The target is an Immunity protein 30 domain-containing protein from Blastopirellula.

Target sequence: MNSKPIIAALTESLADDDRDKANELISELYSATLSEDELSELFLLLDDSSDDIGNMYGIIHVSERVVPENLYRAFAKIFPQLALKSPNWASLLVARHLAASSNNKSGFDASLFLESMRQLLDQDSRSHFHHLCTELKIAGKIAPDMEHDLLG

Starting nanobody, numbered sequentially along the chain: QVQLQESGGGLVMTGGSLRLSCAVSGRTLLIFRMAWFRQAPGKEREFVSGMRVPSGRTYSADSVKDRFTISRDKTKNTVYLQMNSLKPEDTAVYYCAADFGFPTLDQSVEGEYDYWGQGTQVTVSS

Here is the predicted structure of the unmutated complex.
């Protein structure tokens, strides 16, 4: 199944605030195979100014069907852009991935996420990521020792 | 660190108006929601009015939605509660609250707000 036309239609539906259509398109993506580039495009649809919170979470849930290593690469690629454009959604995704347990059956793992961000972000973007993790820690949204691997 | 300081409380007659202010200082990048709560003597703290900061969309409890308006001045980093047609049952300590960054649909849940001001007393006399 080709996901590019579906993502293009979703982009238009979100811009038009057509929530029923956006929900239908997100449901179609559940059965689609997503490339890392397509997943990065989906992450960039997250918009702090949108009140369509349900469909924003729908995008996140679609992304979580992807193999964790591919998801983390796709996220790292667009993290600098997403954190600038939609820092609230970026912070939620960071906290969500840091909350992952190494023992869960999905394969999502906070240590793998941190290693991916450390390896894939340039120095300025790693500093921004660290800053965001510090804000999360101060607010009690992540454990106090999560950022050590990023800085090390 | 986000710090919140309320002002503008006081004594007002039934039917009068009052505007509360909440000065916001510190790191504000990730604040998603701001709200006013109130607590009358012997009662639980209750939601009054709130705002999703990035969109500017506002929500108010049914008991005040026609009388109270929340607004924000980005240039002064200040949130306001305009209270009109005040009644004795509006007498309470009013608290400003701010929530760390996670988008959510529920504006009224007290336990989801990370930062709180010290409160300002509003007293409505008959």
């Amino acid at each position: 199944m080709n996901s590019k036309p579906i993502i293009a239609a979703l982009t238009e539906s979100l811009a038009d605030d057509d929530r029923d259509k956006a929900n239908e398109l997100i449901s179609e993506l559940y059965s689609a195979t997503l490339s890392e580039d397509e997943l990065s495009e989906l992450f960039l649809l997250l918009d702090d100014s949108s009140d369509d919170i349900g469909n924003m979470y729908g995008i996140i849930h679609v992304s979580e069907r992807v193999v964790p290593e591919n998801l983390y690469r796709a996220f790292a690629k667009i993290f600098p852009q997403l954190a600038l454009k939609s820092p609230n959604w970026a912070s939620l995704l960071v906290a969500r991935h840091l909350a992952a347990s190494s023992n869960n059956k999905s394969g999502f793992d906070a240590s793998l996420f941190l290693e991916s961000m450390r390896q894939l972000l340039d120095q300025d973007s790693r500093s921004h990521f660290h800053h965001l993790c510090t804000e999360l820690k101060i607010a009690g949204k992540i454990a106090p020792d999560m950022e050590h691997d990023l800085l090390g | 660190q986000v710090q919140l300081q309320e002002s503008g409380g006081g004594l007002v007659m039934t039917g009068g108006s009052l505007r509360l202010s909440c000065a916001v200082s510190g790191r504000t990048l990730l604040i998603f929601r701001m709200a006013w709560f109130r607590q009358a003597p012997g009662k639980e703290r209750e939601f009054v009015s709130g705002m999703r900061v990035p969109s500017g969309r506002t929500y108010s409890a049914d008991s005040v939605k026609d009388r109270f308006t929340i607004s924000r001045d980005k240039t002064k980093n200040t949130v306001y509660l305009q209270m009109n047609s005040l009644k004795p049952e509006d007498t309470a300590v009013y608290y400003c609250a701010a929530d760390f960054g996670f988008p959510t649909l529920d504006q009224s849940v007290e336990g989801e707000y990370d930062y709180w001001g010290q409160g300002t007393q509003v007293t409505v006399s008959s």

Every structure and outcome here is a computed prediction, and no binding has been measured.

## Trial 1: S55G

Q: What happens when S55G removes a small polar side chain from the binder's CDR2 loop?

A: The variant is predicted to bind more weakly than the starting design, which remains the template for further changes. Ser55 rests against target Ser49 and hydrogen-bonds to target Asp51. With glycine, the binder cannot be placed reliably, perhaps because the hydroxyl is gone and the loop is more flexible.

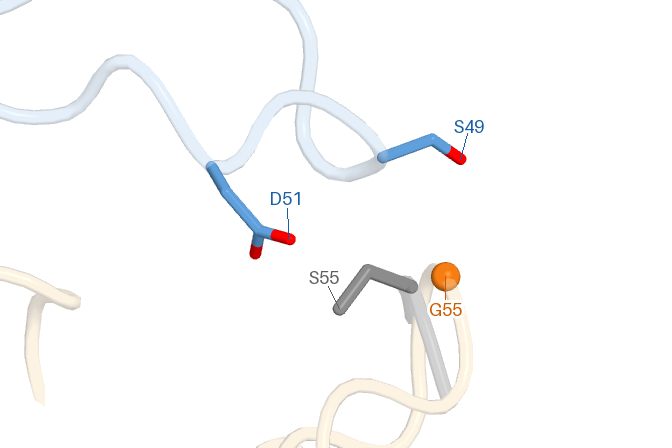
S55G overlaid on the template's pose near target Ser49 and Asp51, with the old side chain gray, the new residue orange and target residues blue. In every panel, a dashed line is a polar contact in that particular model; the text counts only contacts that most of the models share.

## Trial 2: Y115H

Q: How does Y115H, a smaller, more polar ring in CDR3, affect binding?

A: Computed binding goes down. Binder Tyr115 only grazes target Ala139, yet histidine leaves the binding mode uncertain. So faint a contact does not explain the result, and tyrosine stays.

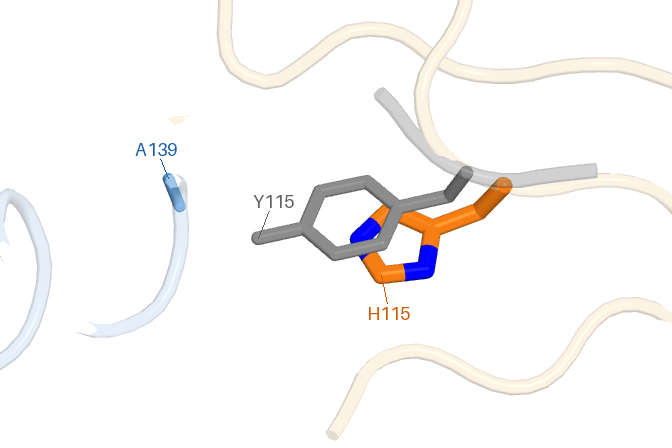
Y115H beside target Ala139.

## Trial 3: F100D

Q: What does F100D do by exchanging a CDR3 aromatic ring for a short acid?

A: It is predicted to destabilize the complex and is dropped. Binder Phe100 lies against target Glu135, Leu136, Ala139 and Lys141, while the variant has no dependable placement. Aspartate probably covers this patch poorly and may be repelled by Glu135.

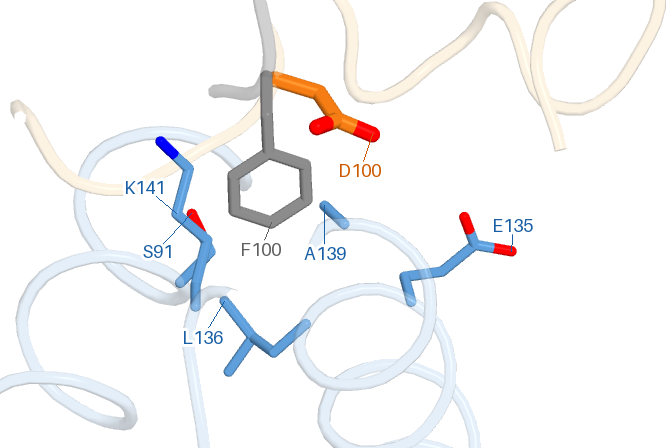
F100D overlaid on the template's pose, with target Glu135, Leu136, Ala139 and Lys141.

## Trial 4: F100I+P103Y

Q: How does the binder fare with two CDR3 changes, F100I+P103Y?

A: It is predicted to bind worse, so neither is kept. Besides losing the Phe100 ring, it gives up Pro103, which nestles against target Asn88, Trp89 and Leu92 and makes a backbone hydrogen bond to target Tyr57. No trustworthy arrangement emerges. Tyrosine may be too bulky for the proline's place, but the two effects cannot be separated.

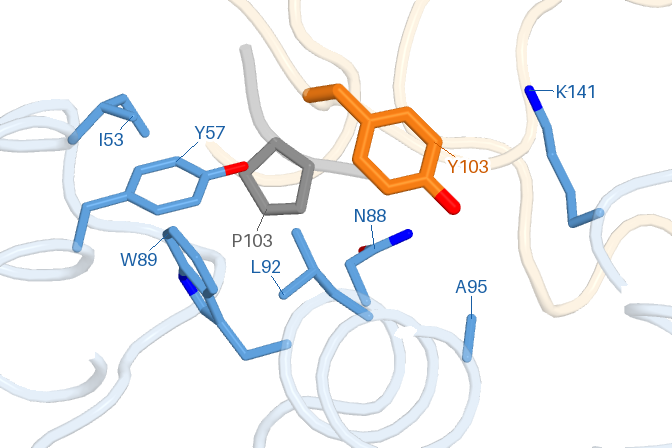
P103Y overlaid on the template's pose, with target Tyr57, Asn88, Trp89 and Leu92.

## Trial 5: L30N+P54Y

Q: What follows from L30N+P54Y, which alters CDR1 and CDR2 together?

A: Computed binding falls, and the template stands. Binder Leu30 touches target Pro87 and Ser91, with its backbone hydrogen-bonded to Asn88, while binder Pro54 meets target Asp48. The variant's position is uncertain. Losing either a nonpolar contact or the proline's rigidity could be responsible.

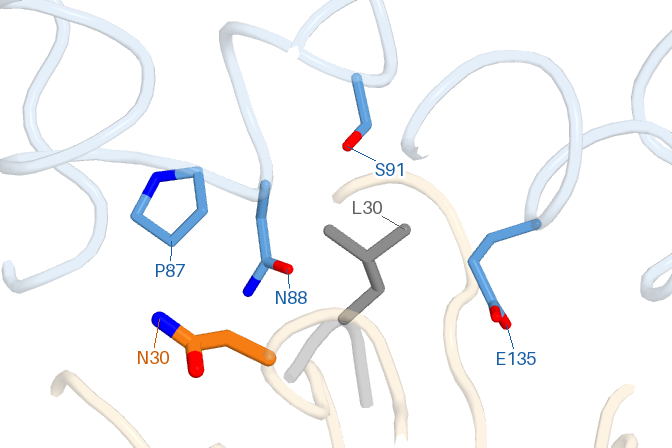
L30N near target Pro87, Asn88 and Ser91.

## Trial 6: F32W+D99E

Q: What comes of F32W+D99E, a larger ring in CDR1 and a longer acid in CDR3?

A: The pair is predicted to bind more tightly and becomes the template. Binder Phe32 touches target Asn88, and Trp32 reaches target Ile53 as well. Binder Asp99 brushes target Lys141, whereas Glu99 has no lasting contact.

Elsewhere, binder Ser55 loses its hydrogen bond to target Asp51, and binder Asp114 its salt bridge to target Lys141. The broader ring's nonpolar contact may outweigh these losses, although neither change is tested alone.

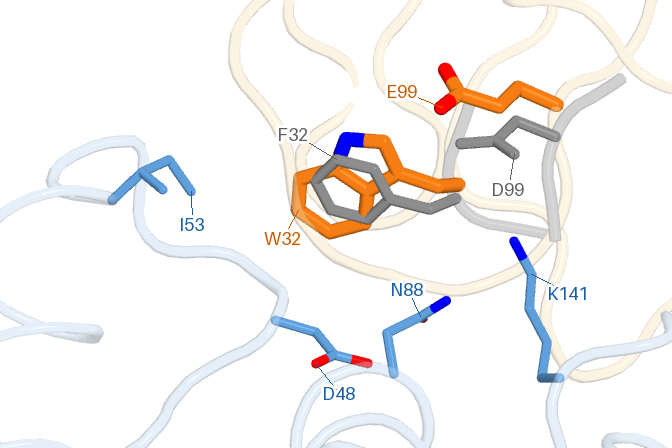
F32W+D99E with target Asp48, Ile53, Asn88 and Lys141.

## Trial 7: R52Y+R57I

Q: What if R52Y+R57I replaces two CDR2 arginines with uncharged residues?

A: Computed binding drops sharply, and both arginines stay. In the template, each lies against target Asp51 and forms a salt bridge with it. Tyrosine and isoleucine cannot pair with that charge, which plausibly explains why no convincing complex appears. The trial does not show which arginine matters more.

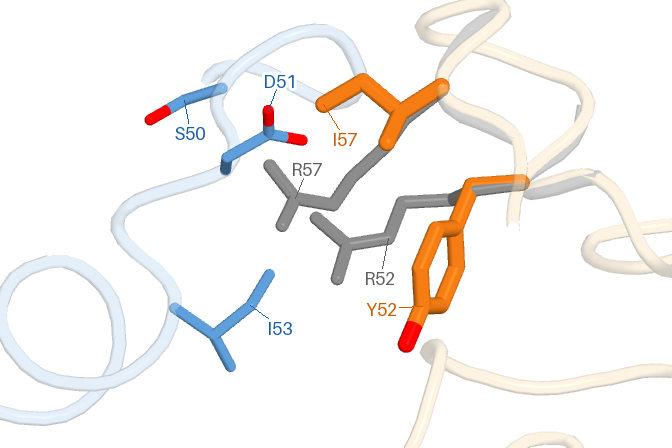
R52Y+R57I overlaid on the template's pose, with target Ser50, Asp51 and Ile53.

## Trial 8: F102W

Q: How does enlarging a CDR3 ring with F102W play out?

A: The variant is predicted to bind worse and is set aside. Like binder Phe102, tryptophan contacts target Ser91, Leu92, Ala95, Leu136 and Lys141. Binder Ser55 regains its hydrogen bond to target Asp51, but binder Pro103 loses contact with target Asn88. The extra bulk finds no new partner and may nudge the loop out of place.

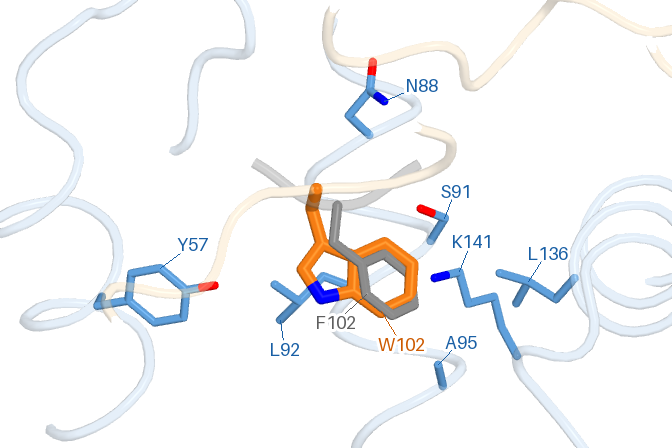
F102W among target Ser91, Leu92, Ala95, Leu136 and Lys141.

## Trial 9: L30G

Q: What is the effect of L30G, which removes a CDR1 side chain altogether?

A: The design is predicted to bind far more weakly, so leucine is retained. Its contacts with target Pro87, Ser91 and Asn88 give way to an unresolved binding mode. Glycine could in principle keep the backbone hydrogen bond to Asn88, which suggests that the side chain matters, for packing or for holding the loop's shape.

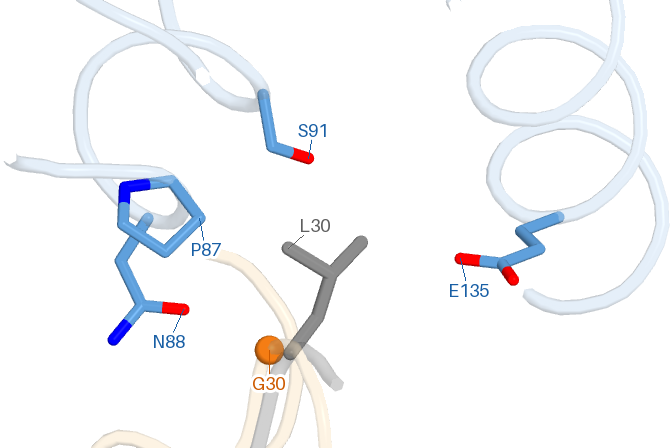
L30G near target Pro87, Asn88 and Ser91.

## Trial 10: L29W

Q: What does L29W do by adding bulk at the neighboring CDR1 position?

A: It is predicted to destabilize the complex greatly and is discarded. Binder Leu29 makes only glancing contact with target His131, and the tryptophan variant cannot be positioned with confidence. That contact explains little, though the large ring may crowd the interface or distort the loop.

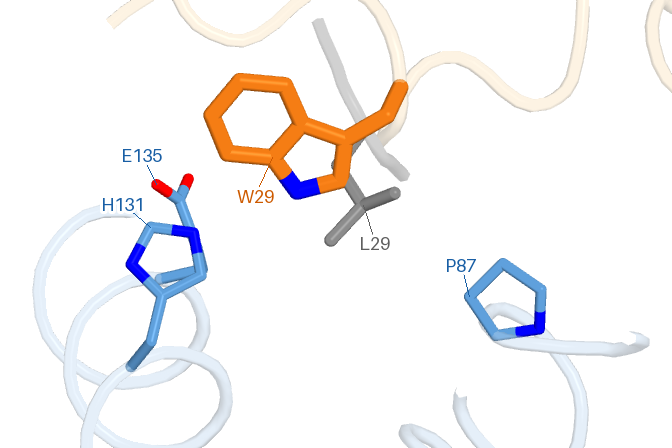
L29W overlaid on the template's pose, with target Pro87, His131 and Glu135.

## Trial 11: L105A

Q: How does the complex respond when L105A trims a CDR3 side chain to a methyl group?

A: Computed binding goes up, and the change joins the template. Binder Leu105 leans on target Ile53, whereas Ala105 has no persistent target contact. A lost contact does not account for a gain. One possibility is that trimming relieves crowding around Ile53, which binder Trp32 also touches.

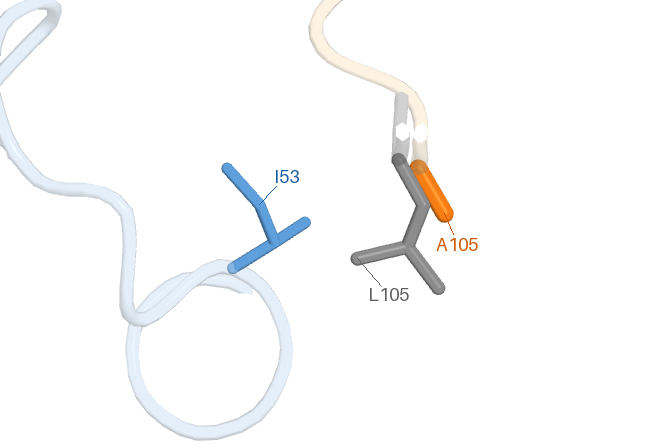
L105A beside target Ile53.

## Trial 12: S55D

Q: What happens when S55D puts a negative charge into CDR2?

A: The binder is predicted to bind much worse, and serine stays. In the current template, Ser55 touches target Ser49 and again hydrogen-bonds to target Asp51. Aspartate yields no reliable complex, probably because it cannot donate that bond and faces repulsion from target Asp48 and Asp51. Together with S55G, this suggests a role for the hydroxyl.

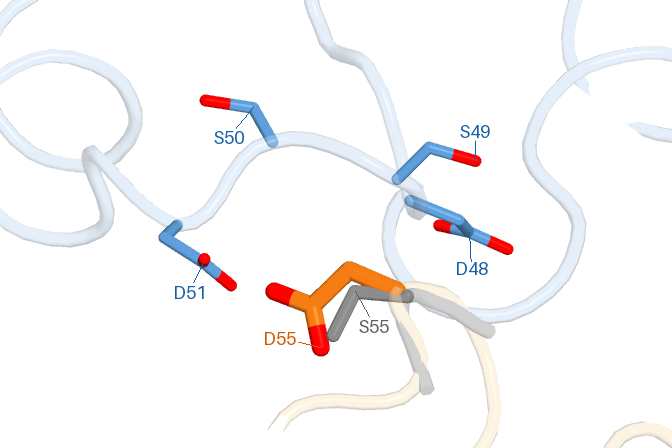
S55D overlaid on the template's pose, with target Asp48, Ser49, Ser50 and Asp51.

## Trial 13: F100Y

Q: What results from F100Y, which adds a hydroxyl to a CDR3 ring?

A: The change is predicted to stabilize the complex and is carried forward. Where binder Phe100 contacts target Glu135, Leu136, Ala139 and Lys141, Tyr100 stays against Ala139 and hydrogen-bonds to Glu135. A donor suited to that carboxylate seems to be worth more than the packing given up.

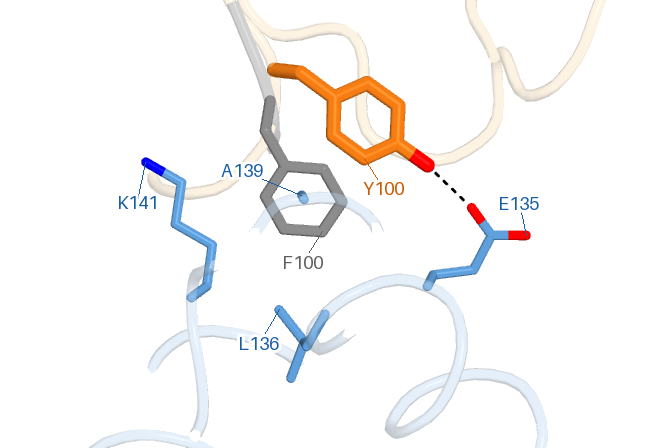
F100Y with target Glu135, Leu136, Ala139 and Lys141.

## Trial 14: Y100E

Q: How does Y100E, a flexible acid at the same position, compare?

A: Computed binding falls steeply, so the template keeps tyrosine. Glu100 lacks the hydrogen bond to target Glu135 and only skims target Ala139 and Lys141. The effect reaches CDR1, where binder Leu29 and Leu30 lose contact with target Pro87, and Leu30 loses its backbone bond to target Asn88. As with F100D, an acid replacing a ring near Glu135 is the likely cause.

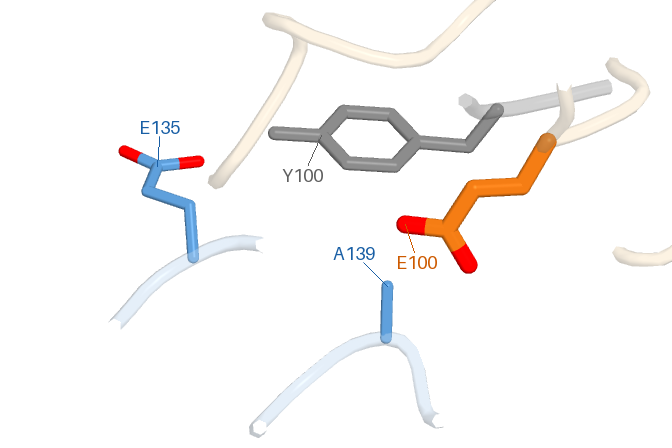
Y100E near target Glu135 and Ala139.

## Trial 15: L30Q

Q: What does L30Q do by placing a polar side chain of similar size in CDR1?

A: The variant is predicted to bind much more weakly and is not kept. Binder Leu30 now fits against target Pro87, Asn88, Ser91 and Leu132, with its backbone bonded to Asn88. Glutamine leaves the complex poorly defined. All three replacements tried here are consistent with a need for nonpolar bulk, although asparagine comes with a second change.

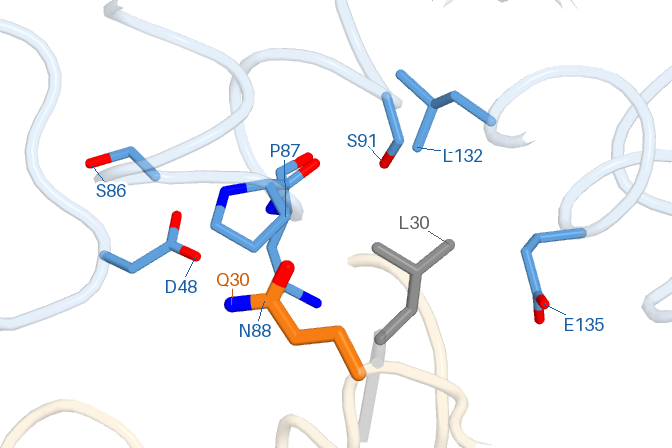
L30Q overlaid on the template's pose, with target Pro87, Asn88, Ser91 and Leu132.

## The final design

The best design carries F32W+D99E+F100Y+L105A. It is predicted to bind far better than the starting nanobody, with a confidently modelled interface.

Final sequence: QVQLQESGGGLVMTGGSLRLSCAVSGRTLLIWRMAWFRQAPGKEREFVSGMRVPSGRTYSADSVKDRFTISRDKTKNTVYLQMNSLKPEDTAVYYCAAEYGFPTADQSVEGEYDYWGQGTQVTVSS

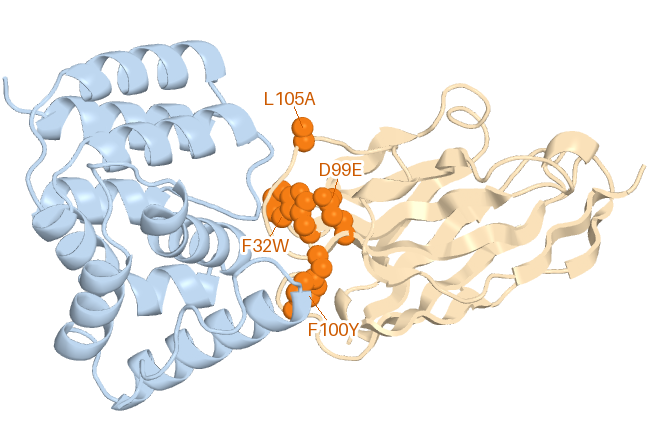
The final complex, with the target pale blue, the binder pale orange and the side chains changed by F32W+D99E+F100Y+L105A as orange spheres.

## What this target wants

The predictions favor nonpolar side chains against the target's helical surface around Pro87, Asn88, Ser91 and Leu92. Binder Leu30, Phe102 and Pro103 supply them. Backbone hydrogen bonds also tie binder Leu30 and Gly101 to target Asn88, and binder Pro103 to target Tyr57.

The target's acids favor positive charges and hydrogen-bond donors. Binder Arg27 and Tyr100 engage target Glu135, while binder Arg52, Ser55 and Arg57 face the target loop bearing Asp51. Near target Ile53, the preferred binder has a broad ring at position 32, tested only alongside Glu99, and a small side chain at 105.

The predictions argue against acids at binder positions 55 and 100, glycine at 55, glycine or polar residues at 30, and removing both CDR2 arginines. They also disfavor tryptophan at 29 or 102 and histidine at 115, so neither a larger ring nor a change at a lightly contacting position should be assumed harmless.